# Refining a minibinder against a Vibrio diacylglycerol kinase family protein

The target is a diacylglycerol kinase family protein from Vibrio, possibly a single domain of it. The site combines β-strands, neighboring helices and a loop near the end of the chain, and the binder is a helical protein of 70 residues.

Target sequence: MKKIRAILNGKKAGNPELRDAIMKMRDRGVDVQVRVTWESQDMPRLVKEAVTDGIERIVVAGGDGTVNEAASALIHIDHESRPELAIIPLGTANDFATAN

Starting binder: SKKKRKLAKKLVKKQNKKHAKKVAKKLGISEEDANVKFSDEDIFEFMVEYYLAMFGNMSSAALEALIRAQ

Predicted structure:
Amino acid sequence: MKKIRAILNGKKAGNPELRDAIMKMRDRGVDVQVRVTWESQDMPRLVKEAVTDGIERIVVAGGDGTVNEAASALIHIDHESRPELAIIPLGTANDFATAN
Amino acid sequence: SKKKRKLAKKLVKKQNKKHAKKVAKKLGISEEDANVKFSDEDIFEFMVEYYLAMFGNMSSAALEALIRAQ
Repeated sequence: MKKIRAILNGKKAGNPELRDAIMKMRDRGVDVQVRVTWESQDMPRLVKEAVTDGIERIVVAGGDGTVNEAASALIHIDHESRPELAIIPLGTANDFATAN
Repeated sequence: SKKKRKLAKKLVKKQNKKHAKKVAKKLGISEEDANVKFSDEDIFEFMVEYYLAMFGNMSSAALEALIRAQ
């Protein structure tokens, strides 16, 4: 079973569109494992945990700051062990609404 | 609908390129080293489902204009 570690910004983890997408992927048999940041330094800790767990695929959901934290943690991981990083920008709904 | 899914796929690809460049520039590394990508089909579909949910009831014309503005 393919595993995805989804690390969500805790302030935005209640996003209903993200929850819907997670549930649809789980319905298709994809093991989406959710982690949530709560306090300072959680992102580096959770990224390191994913690497230690052998996770090859990380999805980070949050704003630019959250994404930068995740990317910064990943560059300290040996390139051969470094997971793929996919980004869900949780400001996209606001961007659509703001553009209106 | 098929059209909204096609638009979601376009947005996923466009946003991935944008974020790969932004992360690489911010960290002073190559885009290859940043490893921001979605080579796995399940990752791609996850992002598509997220954007489809985000689109909601927006018309296809409104979505096309918004994607072009990105």

All structures and binding outcomes here are computed predictions, not measurements. Each mutant alters the binder and is compared with the incumbent, the best design so far.

## The target's strands and adjoining helix

The first mutant is p.Val36Gly, at a valine in binder helix 2 that rests on target Leu85 and Ile87. Predicted binding is essentially unchanged, and the starting design stays. Glycine only grazes target Glu84, so the valine's packing appears dispensable.

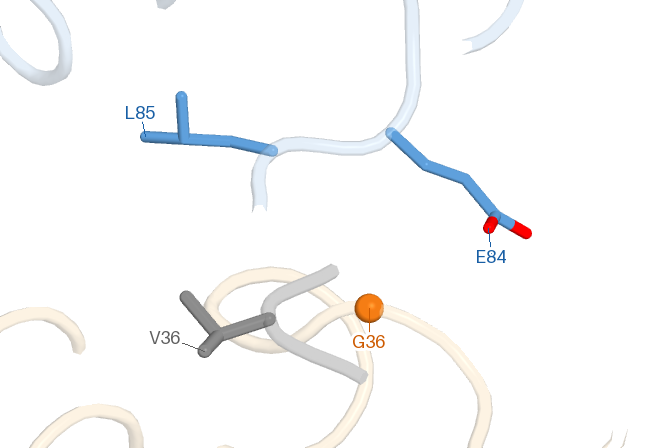
The p.Val36Gly site near target Glu84 and Leu85, with the old binder overlaid on the new pose, the old side chain gray, the new one orange and target residues blue. Throughout, dashed lines are the polar contacts of just the one model drawn; the description keeps to bonds found in a majority of the models.

In binder helix 3, p.Ile43Leu replaces a residue lying against target Ile4 and Arg57. It is predicted to improve binding and becomes the incumbent. Leucine keeps both contacts and adds target Ala86, while binder Phe46 reaches target Val32. Branching farther from the backbone probably fits this surface better, and leucine also suits a helix.

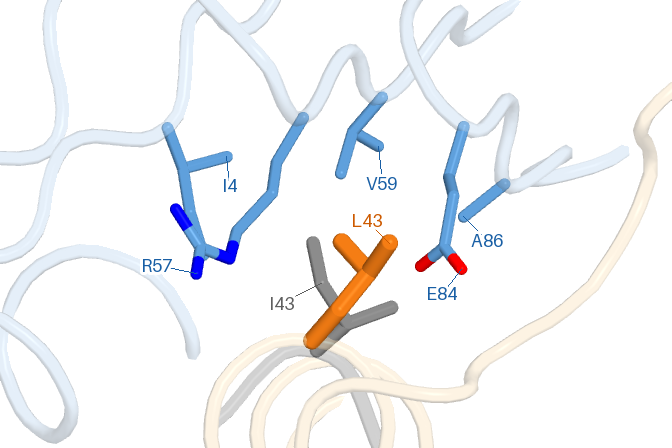
The p.Ile43Leu site with target Ile4, Arg57, Val59, Glu84 and Ala86.

Next comes p.Phe46Ile + p.Tyr50Lys. Binder Phe46 occupies a hydrophobic pocket that includes target Leu18, Ile22, Met25, Val59 and Ile88, while binder Tyr50 covers target Glu17, Leu18 and Ile88. The mutant ranks far lower, and no reliable bound arrangement emerges. Losing both rings and bringing a charge to a greasy surface plausibly undermines the interface, though the two effects cannot be separated.

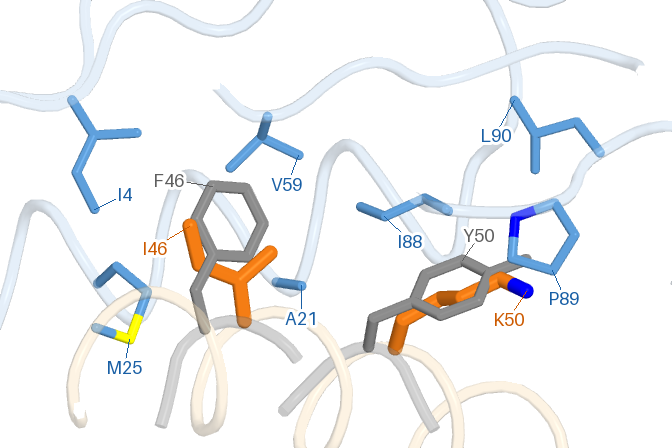
The p.Phe46Ile + p.Tyr50Lys sites with target Ile4, Met25, Val59, Ile88 and Leu90.

Farther along helix 3, p.Ala53Gln enlarges a residue that touches target Glu17. This is computed to be unfavorable. Glutamine additionally meets target Asp20 and Ala21, but binder Glu49 stops packing against target Arg28. The longer side chain may crowd the two helices.

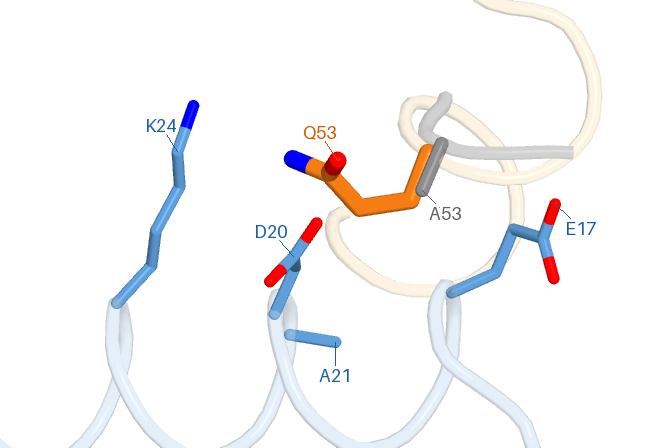
The p.Ala53Gln site with target Glu17, Asp20, Ala21 and Lys24.

The mutant p.Glu45Pro + p.Ala53Leu changes the same alanine along with binder Glu45, which contacts target Met25 and forms a salt bridge with Arg28. It is predicted to impair binding. Proline keeps the Met25 contact but loses the bridge and may distort the helix. Leucine reaches the same residues as glutamine did, so crowding could also contribute.

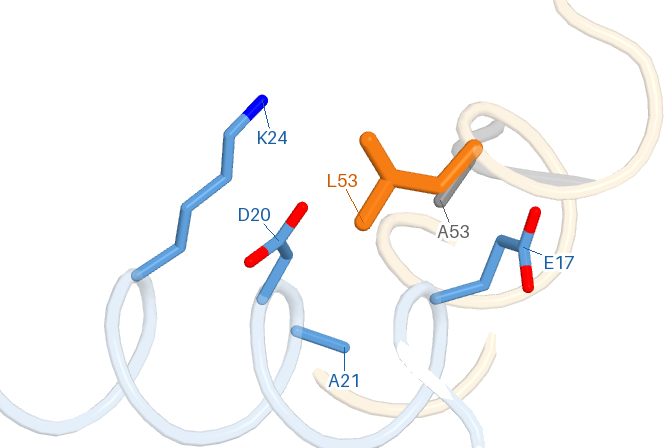
The p.Ala53Leu site with target Glu17, Asp20, Ala21 and Lys24.

## The periphery and the strand edge

In binder helix 4, p.Ile67Val trims a residue with no persistent target contact. The mutant ranks level with the incumbent and is not kept. Valine also stays clear of the target, which probably explains the indifference.

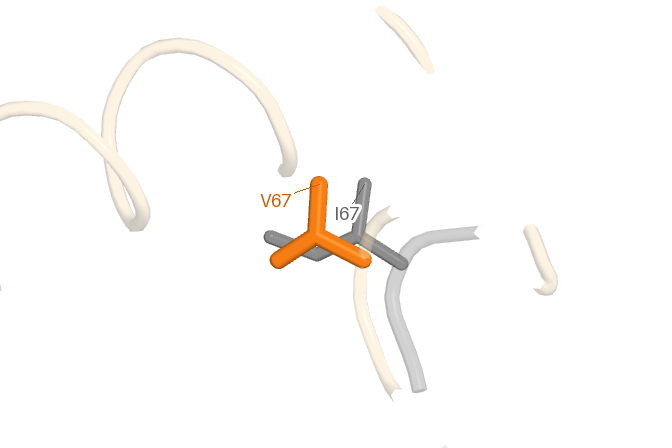
The p.Ile67Val site, with no target residue close enough to show.

With p.Lys37Tyr, the change falls on a helix 2 lysine that leans on target Glu84 and makes a backbone hydrogen bond with Leu85. It is predicted to boost binding and joins Leu43 in the incumbent. Tyrosine preserves the backbone bond, packs against target Arg82, and hydrogen-bonds to both Arg82 and His79. A neutral ring with a polar tip likely suits these basic neighbors better than a positive charge. Helix 1 contacts also shift, so the benefit may not be wholly local.

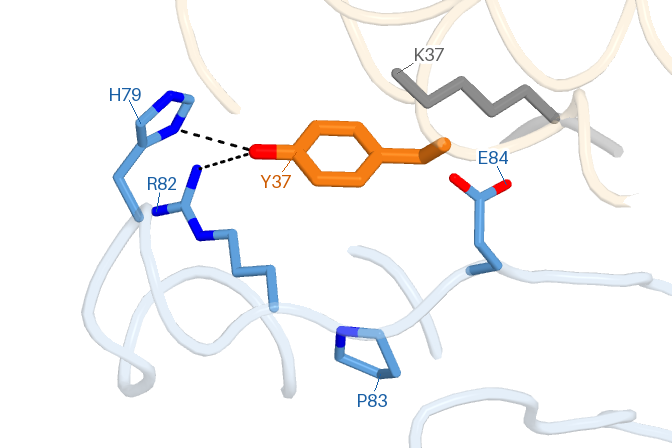
The p.Lys37Tyr site with target His79, Arg82, Pro83 and Glu84.

## Helix 3 and its surroundings

The mutation p.Tyr50Phe removes the hydroxyl from a ring that now contacts target Glu17, Leu18, Ile88 and Leu90. It ranks lower. Phenylalanine touches the same residues, and although helix 1 rearranges its contacts, nothing clearly explains the decline.

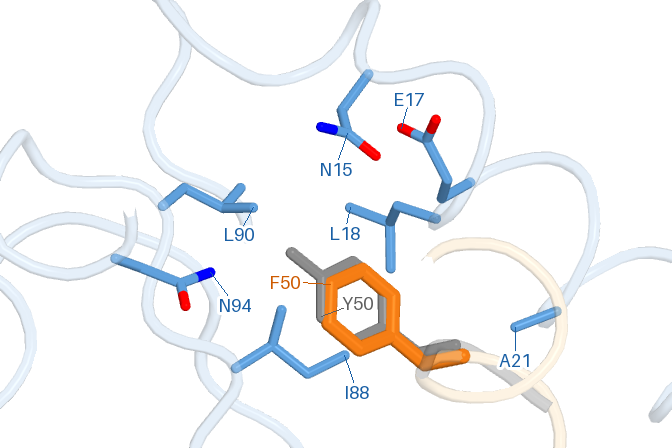
The p.Tyr50Phe site with target Glu17, Leu18, Ile88 and Leu90.

In p.Glu45Trp + p.Met47Tyr, aromatic rings replace the glutamate beside target Met25 and Arg28 and a methionine resting on target Ala86. The pair is predicted to diminish binding severely. Tryptophan keeps the packing without the salt bridge, while tyrosine extends to target Ile87 and Ile88 and hydrogen-bonds to their backbone. Lost charge pairing or excess bulk may outweigh these new contacts, but neither mutation is tested alone.

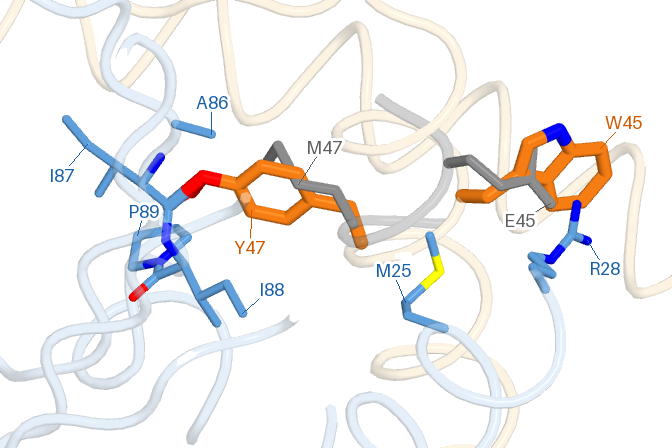
The p.Glu45Trp + p.Met47Tyr sites with target Met25, Arg28, Ala86, Ile87 and Ile88.

Over in helix 4, p.Ala62Glu adds a charge at a position with no stable target contact. The result is computed to be unfavorable. Glutamate finds no target partner either, and helix 1 contacts shift, so any effect is presumably indirect.

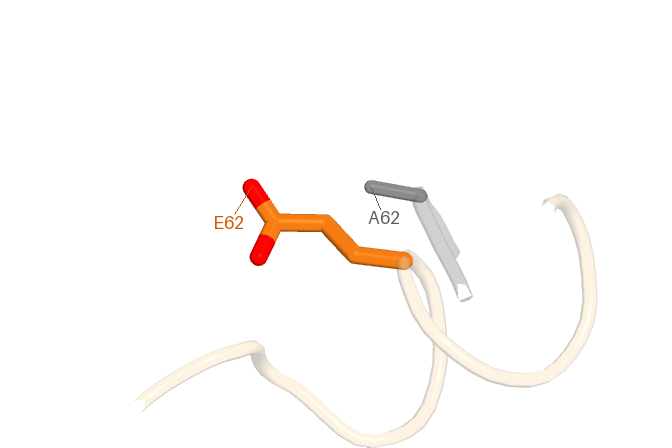
The p.Ala62Glu site, with no target residue near enough to draw.

The mutant p.Tyr50Phe + p.Met54Lys revisits the ring beside target Leu18 and Ile88 and also replaces a methionine that only brushes target Glu17. It is predicted to improve binding, and both mutations enter the incumbent. Phe50 retains the ring's contacts, Lys54 lies against target Glu17 and Phe96, and binder Leu11, Gln15 and Tyr51 also gather on Phe96.

Since p.Tyr50Phe alone ranks lower, the lysine makes the difference in this background, though it is never tested alongside Tyr50. Its hydrocarbon stem can cover an aromatic ring, and its charge may complement the nearby glutamate even though no salt bridge appears.

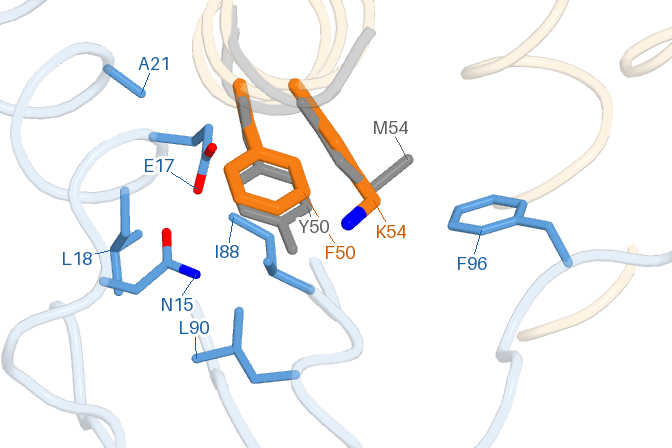
The p.Tyr50Phe + p.Met54Lys sites with target Glu17, Leu18, Ile88, Leu90 and Phe96.

## Helix 1 and the hydrophobic pocket

The pair p.Leu27Gln + p.Ala62Glu alters a helix 1 leucine that sits on target Leu74 and Ile75, plus the noncontacting alanine in helix 4. This mutant ranks lower. Glutamine hydrogen-bonds to target Asn68 and Ser72, while binder Lys26 loses its own bond to Ser72. Because p.Ala62Glu is already unfavorable in an earlier background, the decline cannot be pinned on glutamine.

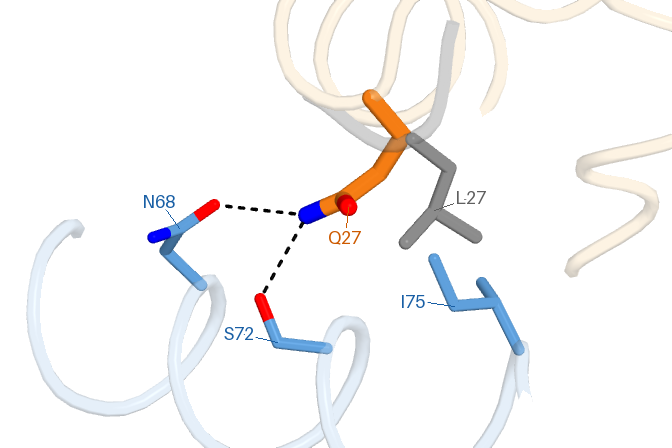
The p.Leu27Gln site with target Asn68, Ser72 and Ile75, with the old binder overlaid on the new pose.

Back in helix 3, p.Phe50Ala removes the ring covering target Glu17, Leu18, Ile88 and Leu90. It is predicted to impair binding. Alanine reaches only Ile88, and binder Lys54 slips off target Phe96. The ring probably both covers hydrophobic surface and supports its neighbors.

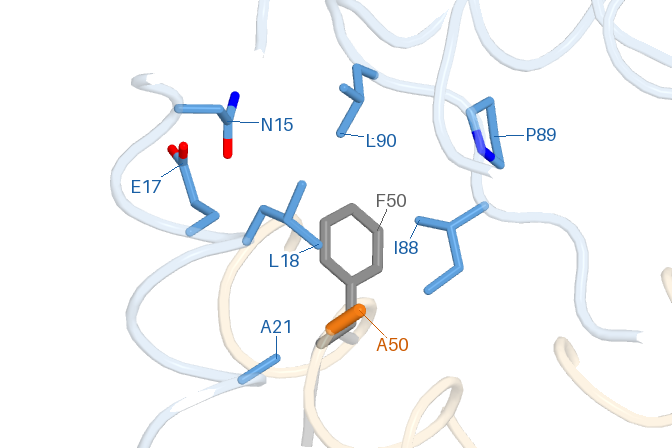
The p.Phe50Ala site with target Glu17, Leu18, Ile88 and Leu90.

In helix 1, p.Lys26Ala shortens a residue that packs against target Ala71 and Ser72 and hydrogen-bonds to the latter. Computed binding holds about steady, and the incumbent stays. Alanine makes only glancing contact with target Ala71 and Ile75, suggesting that the lysine's bond contributes little.

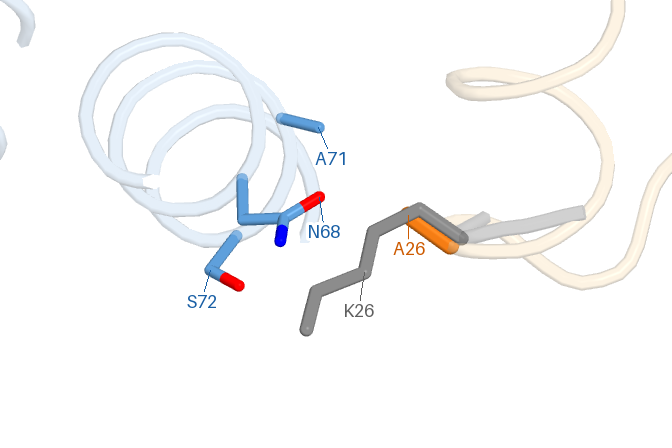
The p.Lys26Ala site with target Asn68, Ala71 and Ser72.

The mutation p.Phe46Tyr adds a hydroxyl to the ring enclosed by target Leu18, Ala21, Ile22, Met25, Val32, Val59 and Ile88. It is computed to be unfavorable. Tyrosine loses Leu18 and Val32 and gains no hydrogen bond, so the pocket probably accommodates a polar tip poorly.

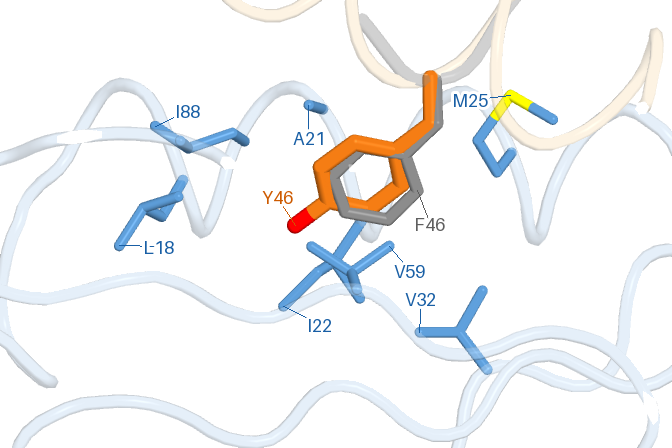
The p.Phe46Tyr site with target Leu18, Ile22, Met25, Val32, Val59 and Ile88.

At that same pocket-filling phenylalanine, p.Phe46Met substitutes a flexible chain. It ranks about equally and is not adopted. Methionine keeps target Ile22, Met25 and Val59 and adds Ile4, suggesting that nonpolar filling matters more here than aromaticity.

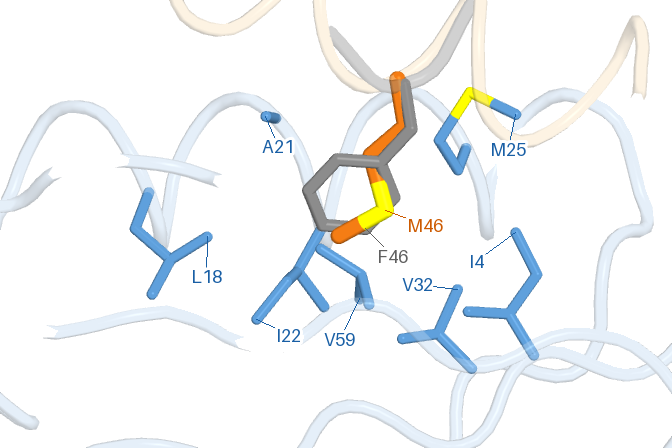
The p.Phe46Met site with target Ile4, Ile22, Met25 and Val59.

## The complete interface

The best design is p.Lys37Tyr + p.Ile43Leu + p.Tyr50Phe + p.Met54Lys. It ranks far higher than the starting binder, and its interface is predicted with confidence.

Final binder: SKKKRKLAKKLVKKQNKKHAKKVAKKLGISEEDANVYFSDEDLFEFMVEFYLAKFGNMSSAALEALIRAQ

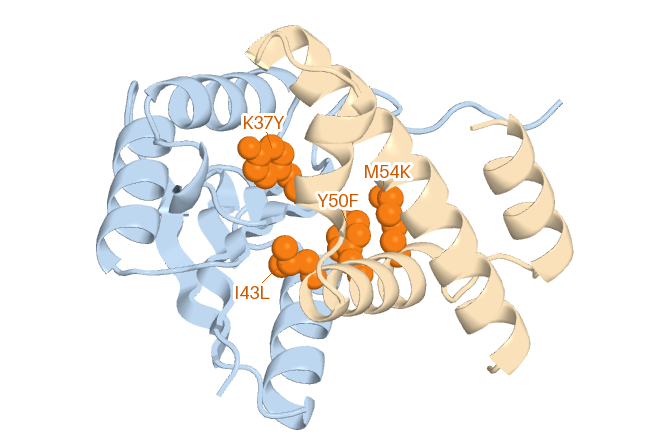
The final complex, with the target pale blue, the binder pale orange and side chains that differ from the start shown as orange spheres.

The predictions favor an interface built on binder helix 3. This target prefers leucine to isoleucine at binder position 43, over its Ile4 and Ala86. Position 46 calls for a large nonpolar side chain, phenylalanine or methionine, in the pocket around target Ile22, Met25 and Val59. Position 50 benefits from a ring over target Leu18 and Ile88, with phenylalanine favored only in combination with Lys54, which spans target Glu17 and Phe96.

At the edge, the predictions favor tyrosine at binder position 37 beside target Arg82, while the side chains at 26 and 36 appear expendable. Keeping binder Glu45 opposite target Arg28 is prudent, although its replacements come only in pairs. The changes to avoid are a hydroxyl at 46, a tiny residue at 50, a larger one at 53 and glutamate at 62.